# Fitting a minibinder to an arginine repressor

A binder for this site on the arginine repressor of *Lachnospira eligens* faces a mixed chemical problem. It has to cover a nonpolar, largely helical patch while accommodating the acidic and basic side chains around its rim. The candidate here is a helical minibinder of 66 residues. All structures and binding outcomes below come from computational prediction, not measurement.

Target sequence: MKTDRHKKILEVIDRYEVGTQEELAKILNDEGYNVTQATVSRDIRELNLSKVSVDGKRTRYATLTKDKPVASDKFLTVLKEGFVSMDMAQNILVIKTAPGMAMAVCAAIDALEWNEIVGSIAGDDTIMCAVRTVNDTLLVMNKIKKLIKNN

Starting binder sequence: SFENETRSQRQRRLLMEFMIQLLEAMERGDEGAIRRIMEEARRQGIEMPFRSVMAFRERVKRRLQQ

This is the structural model for those sequences.
Amino acid sequence: MKTDRHKKILEVIDRYEVGTQEELAKILNDEGYNVTQATVSRDIRELNLSKVSVDGKRTRYATLTKDKPVASDKFLTVLKEGFVSMDMAQNILVIKTAPGMAMAVCAAIDALEWNEIVGSIAGDDTIMCAVRTVNDTLLVMNKIKKLIKNN
Amino acid sequence: SFENETRSQRQRRLLMEFMIQLLEAMERGDEGAIRRIMEEARRQGIEMPFRSVMAFRERVKRRLQQ
Repeated sequence: MKTDRHKKILEVIDRYEVGTQEELAKILNDEGYNVTQATVSRDIRELNLSKVSVDGKRTRYATLTKDKPVASDKFLTVLKEGFVSMDMAQNILVIKTAPGMAMAVCAAIDALEWNEIVGSIAGDDTIMCAVRTVNDTLLVMNKIKKLIKNN
Repeated sequence: SFENETRSQRQRRLLMEFMIQLLEAMERGDEGAIRRIMEEARRQGIEMPFRSVMAFRERVKRRLQQ
């Protein structure tokens, strides 16, 4: 979806030094967005992105206003406030949440659109995520741990 | 991504969206907005988790007092 793709673009250019539309398109396609350069060029214009100097010799994409999507920060807040603990059973990631929060926390995880997660179900205080491999489950757990720690 | 959304995924998304609005209203101390959000969620058939809502209010209060 365009809104989700735009959020990913902002995350990518904040996290990485992306200097060309081709680099941005490659990163997005590696994340599963199936975009062309024409789509990325339009997204850059719609998001009001510009190339800025890194050190006088290199450039990267950045926003002129530094206005980041508030929804992505709010998704993290829901995750942090509802999260209690997690553990793995092979390629099943089990997440415990505050009472009644499993559905909301699961939706926050869904919004991250991580390809390692095949699907999830949420009860009242427990989420079960089906992950592609055991190694991917470890990766997902580390990614969640970093999000919970604000870094 | 609404087009391929299952019924369960839709309910999870709506609950998360209402929880976000609730957190925002709590951070600014807008009790009227909190009430309206809870009422709108009920109108849409979304069961808000009362115990977790109350726990969020307490955690937000503690943060703002520091």

At the outset, the binder's first helix lays L15, M16, M19 and I20 across a surface formed by target residues F75, V78, M101, M103, A104, A107 and A108. At the rim, binder R12 forms a salt bridge with target D110, and binder E24 forms one with target K74. From the binder's third helix, F56, R59 and R63 converge on target E81.

Each mutant is made from, and compared with, the best design so far, called the parent sequence. Mutations always refer to the binder.

## 1. M16→F

With M16→F, the mutant ranks about level with the parent sequence, which is kept. Phenylalanine on the first helix meets the same target residues as methionine: F75, V78, A107 and A108. The patch appears to accept either nonpolar side chain, but the ring reaches no new partner.

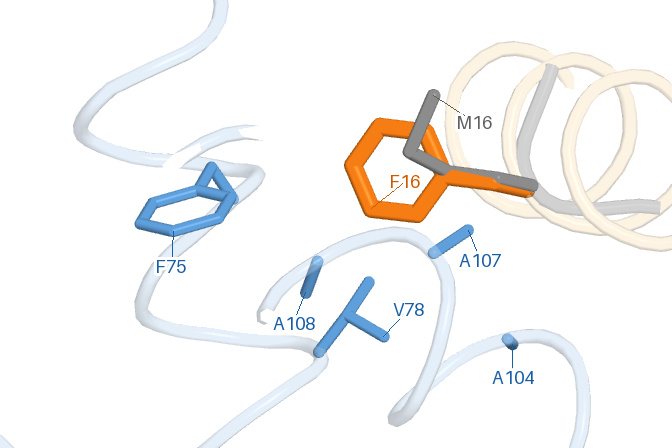
M16→F is shown with the old side chain in gray, the new one in orange, and target F75, V78, A104, A107 and A108 in blue. Here and below, any dashes link polar atoms that lie close in one sampled model; only those that persist from model to model count as bonds in the text.

## 2. P49→S

P49→S leaves predicted binding essentially unchanged and is not adopted. Proline, in the loop before the third helix, rests against target G100, whereas serine finds no lasting partner. The binder shifts and its S52 takes up contact with G100, which may offset the loss.

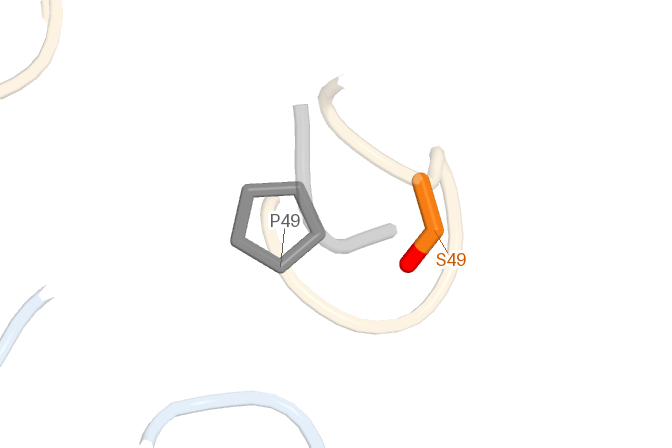
A close-up shows P49→S, with no target residue near enough to draw.

## 3. R12→Q

The mutation R12→Q is predicted to weaken binding, so arginine stays. In the parent sequence, this first-helix residue lies along target M103 and C106 and pairs its charge with D110. With glutamine, the binder cannot be placed reliably. A shorter, neutral side chain cannot form that salt bridge, a likely reason for the loss.

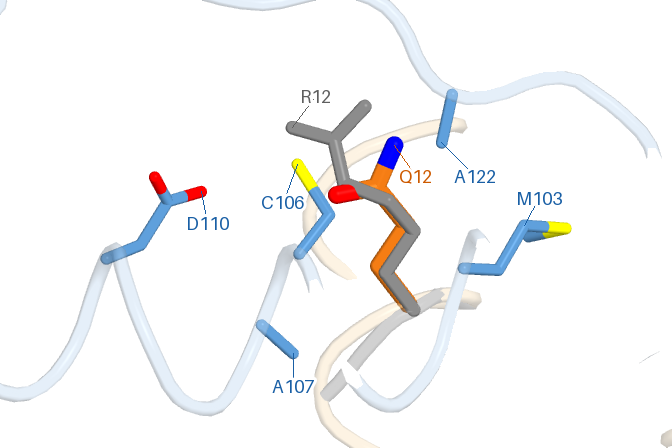
R12→Q appears beside target M103, C106, A107, D110 and A122.

## 4. E17→Q + M19→L

Combining E17→Q + M19→L gives a predicted gain, and this mutant becomes the parent sequence. Both positions are on the first helix. Residue 17 has no stable contact with the target in either form. At position 19, methionine touches target M101, while leucine touches both M101 and V78.

Branched leucine may fit this nonpolar surface better, and it also favors a helical backbone. However, the accompanying mutation removes a negative charge, so the gain belongs to the pair.

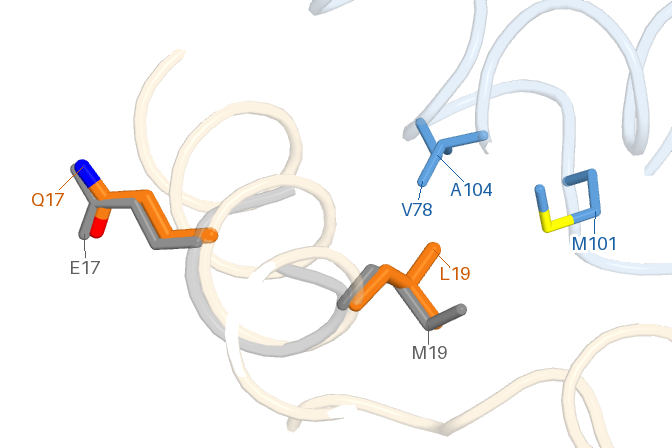
E17→Q + M19→L is shown with target V78, M101 and A104.

## 5. P49→N

The P49→N mutant ranks far higher and is carried forward. Proline contacts target G100 and M101 in the parent sequence, while asparagine lies against M103. The binder repositions, bringing its M16 onto target A107, its L19 onto A104 and its R51 onto G100.

Serine at this position made little difference in the earlier background, so simply removing proline is probably not enough. Asparagine's longer side chain or its backbone preferences may help the loop settle differently.

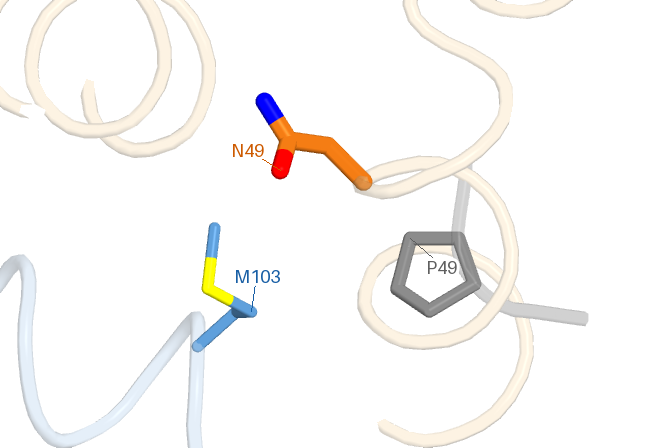
P49→N is shown next to target M103.

## 6. A33→M + R36→E

A33→M + R36→E gives a probable loss in predicted binding, and the pair is set aside. Both residues belong to the second helix, and neither engages the target before or after. Elsewhere, binder R51, A55 and R59 lose contact with target D124, G100 and M101, respectively. Any effect seems indirect and cannot be assigned to one mutation.

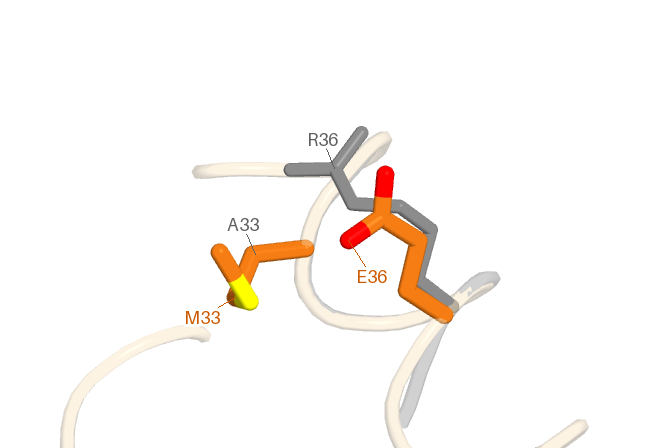
The view of A33→M + R36→E has no target residue within drawing range.

## 7. A25→Q + R36→E

With A25→Q + R36→E, the modelled interface improves, and both mutations enter the parent sequence. Neither position 25 on the first helix nor position 36 on the second holds a target contact in either form. The binder nevertheless shifts: its L15 and M16 gain target A104 and its I20 gains F75, while its L23 leaves K74 and T77.

The contacts do not reveal what drives this movement. R36→E has now appeared in two pairs with different outcomes, which shows why a mutation cannot be judged from one combination.

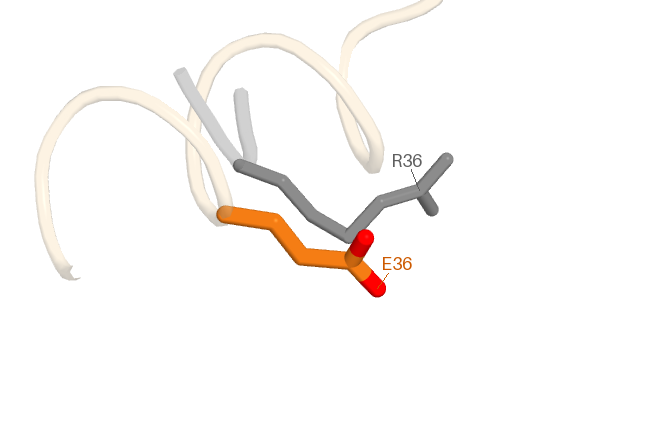
R36→E is shown with no target residue close enough to include.

## 8. L14→Y

L14→Y ranks lower, so leucine is retained. This first-helix leucine has no regular target partner, whereas tyrosine leans on target R45 and hydrogen bonds to the backbone of R45 and E46. As the binder moves, its M16 loses target A104 and its F56 loses G82. Reaching outside the main patch may come at the expense of the fit within it.

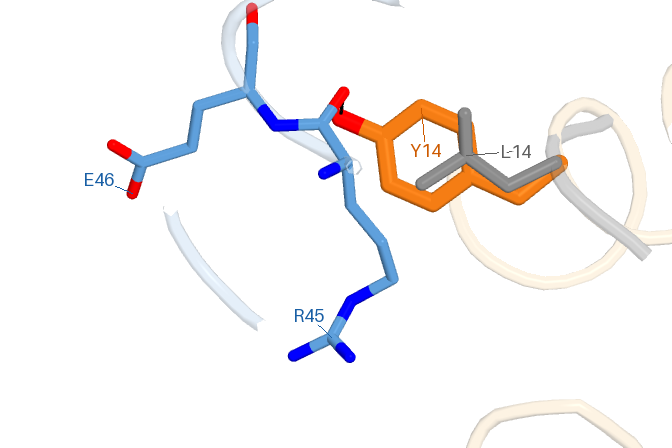
L14→Y is drawn with target R45 and E46.

## 9. Q11→R

Q11→R brings a large predicted loss and is dropped. Glutamine and arginine both only graze target M103 from the first helix. The binder shifts, its I20 leaves target K74, and its F2 meets target K66, D67 and K68. The local contacts do not explain so large an effect.

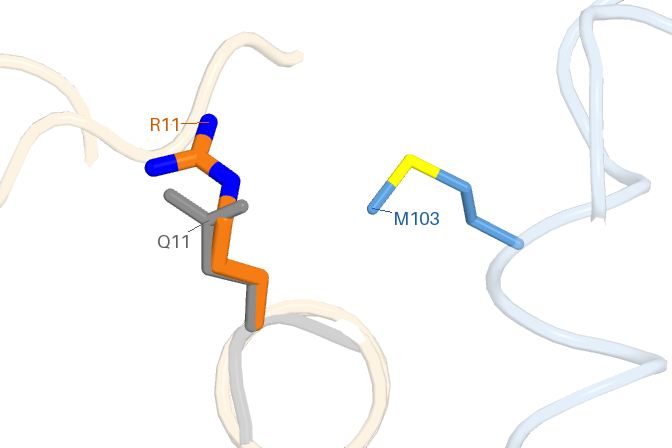
Q11→R appears alongside target M103.

## 10. L15→V + M16→W

Under L15→V + M16→W, the modelled interface deteriorates sharply, and neither mutation is kept. Valine preserves leucine's contacts with target M103 and A104. Tryptophan keeps target F75, A107 and A108 but gives up V78 and A104, and binder L19 also loses V78.

Since phenylalanine was tolerated at position 16 earlier, an aromatic ring as such is unlikely to be the problem. Tryptophan may be too bulky, or valine, a poorer helix former, may disturb the first helix.

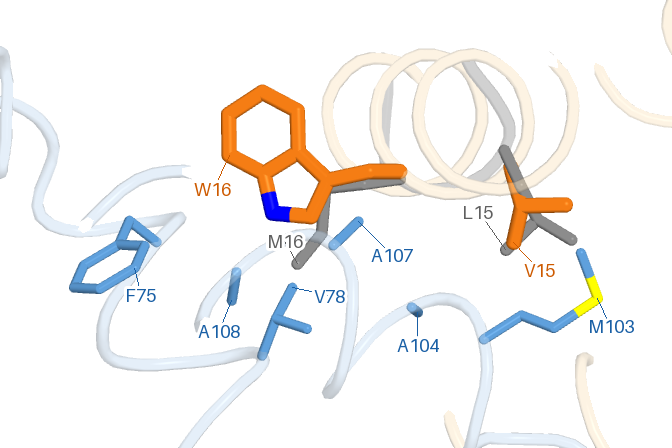
L15→V + M16→W is shown against target F75, V78, M103, A104, A107 and A108.

## 11. F2→Y + M16→D

The F2→Y + M16→D mutant ranks far lower and is discarded. No dependable bound arrangement emerges. In the parent sequence, F2 near the binder's N-terminus has no settled contact, while M16 lies among target F75, V78, A104, A107 and A108. Burying a charged aspartate there would be costly, making it the likelier cause, although the two mutations are not tested separately.

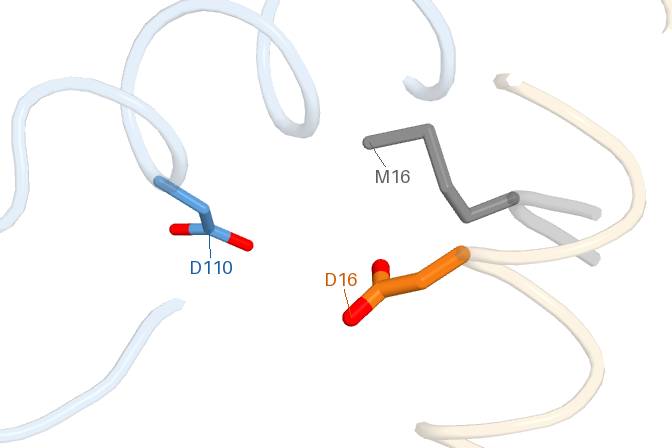
M16→D is shown with target D110.

## 12. Q9→Y

Q9→Y is predicted to weaken binding greatly, and the parent sequence stands. Glutamine, early in the first helix, just brushes target D110, while tyrosine presses against it. The binder moves, separating its M16 from target A104 and its I20 from F75. A large ring at the rim may displace the helix from the nonpolar center.

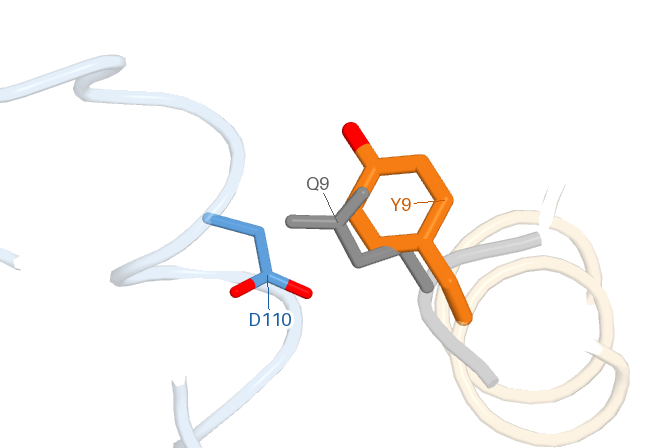
Q9→Y is pictured beside target D110.

## 13. L19→E

A large predicted loss follows L19→E, so leucine remains. Leucine sits against target V78, but with glutamate the binder has no well-defined placement. Methionine and leucine both support a modelled complex here, suggesting that this position needs a nonpolar side chain. A carboxylate would have to shed water with little to compensate.

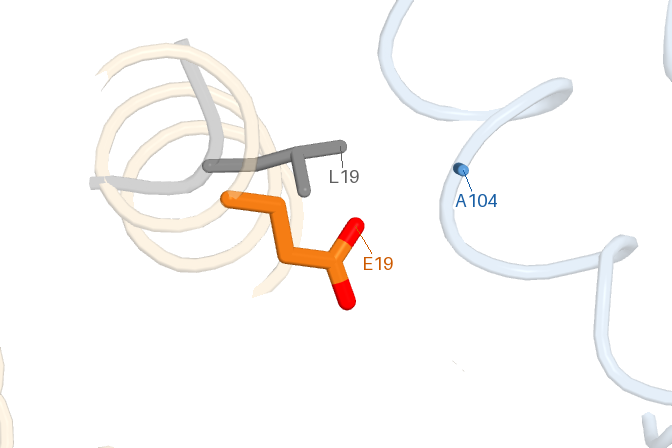
L19→E is drawn with target A104.

## 14. F2→I

The mutant carrying F2→I ranks lower and is not taken forward. Phenylalanine makes no persistent contact, whereas isoleucine touches target K66 and hydrogen bonds to it through the binder backbone. Meanwhile, binder M16 loses target A104 and binder F56 loses G82. As with L14→Y, new peripheral contacts seem not to make up for a disturbed central fit.

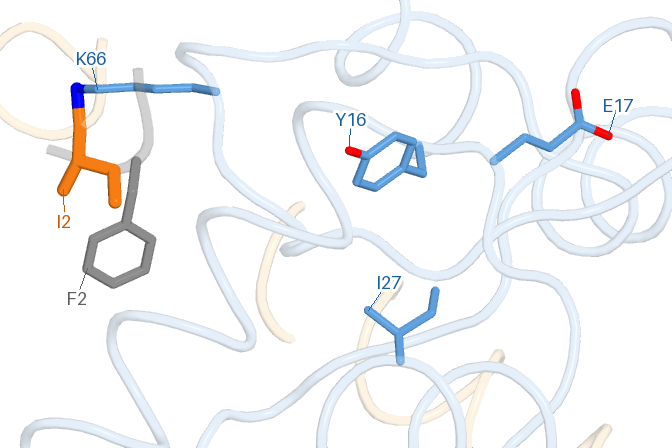
F2→I is shown with target Y16, E17, I27 and K66.

## 15. E31→D

E31→D makes the modelled interface deteriorate markedly, and glutamate is kept. Neither side chain engages the target from this second-helix position. Even so, the binder shifts, and its R12, L15 and M16 lose target A107, M103 and A104, respectively. Aspartate's lower helix propensity could alter the binder's own shape, but direct contacts offer no explanation.

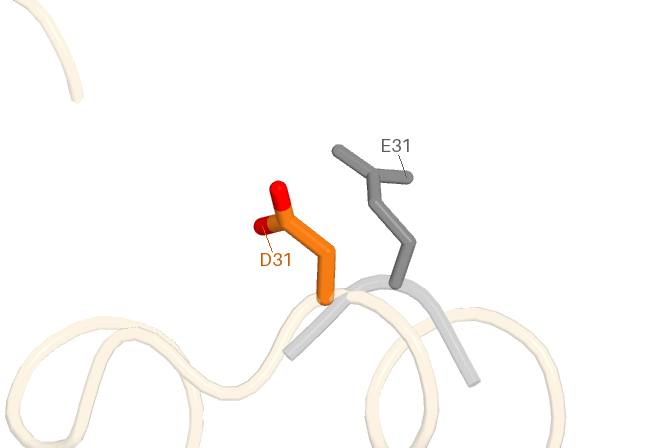
E31→D is shown without target residues, as none lies close enough.

## 16. F56→L

With F56→L, predicted binding is much weaker, so the parent sequence is unchanged. Phenylalanine on the third helix spans target V78, E81, G82 and M101. The leucine mutant yields no trustworthy docked position. Nonpolar character alone appears insufficient here, and the reach and broad face of the ring probably matter.

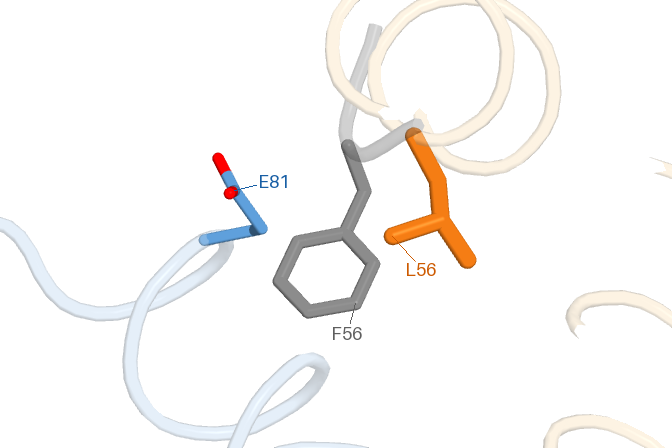
F56→L appears next to target E81.

## 17. I20→A + I46→T

I20→A + I46→T produces no clear change in rank and is not adopted. On the first helix, alanine keeps isoleucine's contact with target K74 but loses F75. Loop residue 46 has no consistent target partner in either form. As the binder shifts, its R12 gains a hydrogen bond to the backbone of target S120 and its L15 reaches A107, perhaps compensating for the smaller side chain.

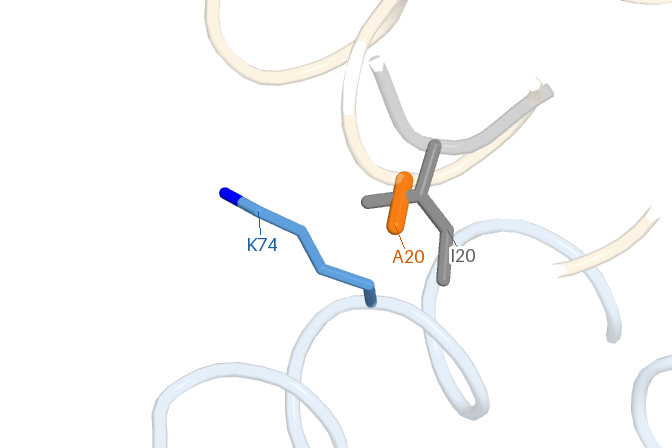
I20→A is shown with target K74.

## 18. V60→H

V60→H ranks far below the parent sequence, and valine stays. Valine on the third helix rests against target E81, while the histidine mutant cannot be positioned with confidence. Binder F56, R59 and R63 already surround that glutamate, so there may be little room for a larger, polar ring.

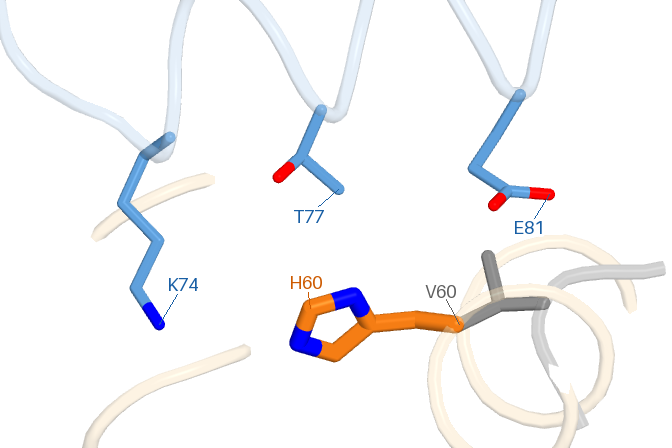
V60→H is drawn with target K74, T77 and E81.

## What this target wants from a binder

The best design is mutant 7, which carries E17→Q + M19→L + A25→Q + R36→E + P49→N relative to the start. It ranks far higher than the starting binder, and its interface is predicted with confidence.

Final binder sequence: SFENETRSQRQRRLLMQFLIQLLEQMERGDEGAIREIMEEARRQGIEMNFRSVMAFRERVKRRLQQ

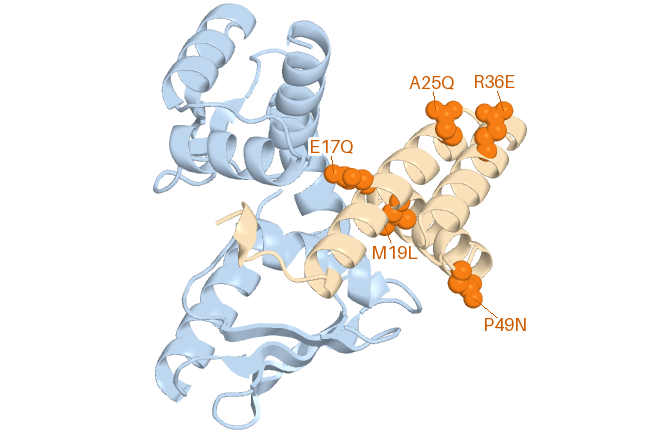
The whole final complex shows the target in pale blue and the binder in pale orange, with side chains that differ from the start as orange spheres.

The predictions favor a strip of medium-sized nonpolar side chains on the first helix. Binder L15 covers target M103 and A104, binder M16 spans F75, V78, A104, A107 and A108, and binder L19 meets V78. Phenylalanine is tolerated at position 16 in the starting background, and position 20 appears able to accept a smaller residue. On the third helix, the preference is for aromatic F56 and compact V60.

At the rim, the predictions favor complementary charges. Binder R12 pairs with target D110, binder E24 with target K74, and binder R63 with target E81, whose backbone also accepts a hydrogen bond from binder R59. Of these binder residues, only R12 is tested by mutation.

Asparagine is favored at loop position 49, although it is not among the final design's main contacts and may act by changing how the binder sits. Q17, L19, Q25 and E36 are supported only in the pairs that introduce them.

The predictions argue against acidic residues in the nonpolar strip, replacing R12 with glutamine, shrinking F56, and combining V15 with W16. They also disfavor the larger side chains tried at positions 9, 11, 14 and 60, as well as F2→I and the seemingly mild E31→D. Overall, they favor keeping the binder well seated on the central patch over adding contacts beyond it.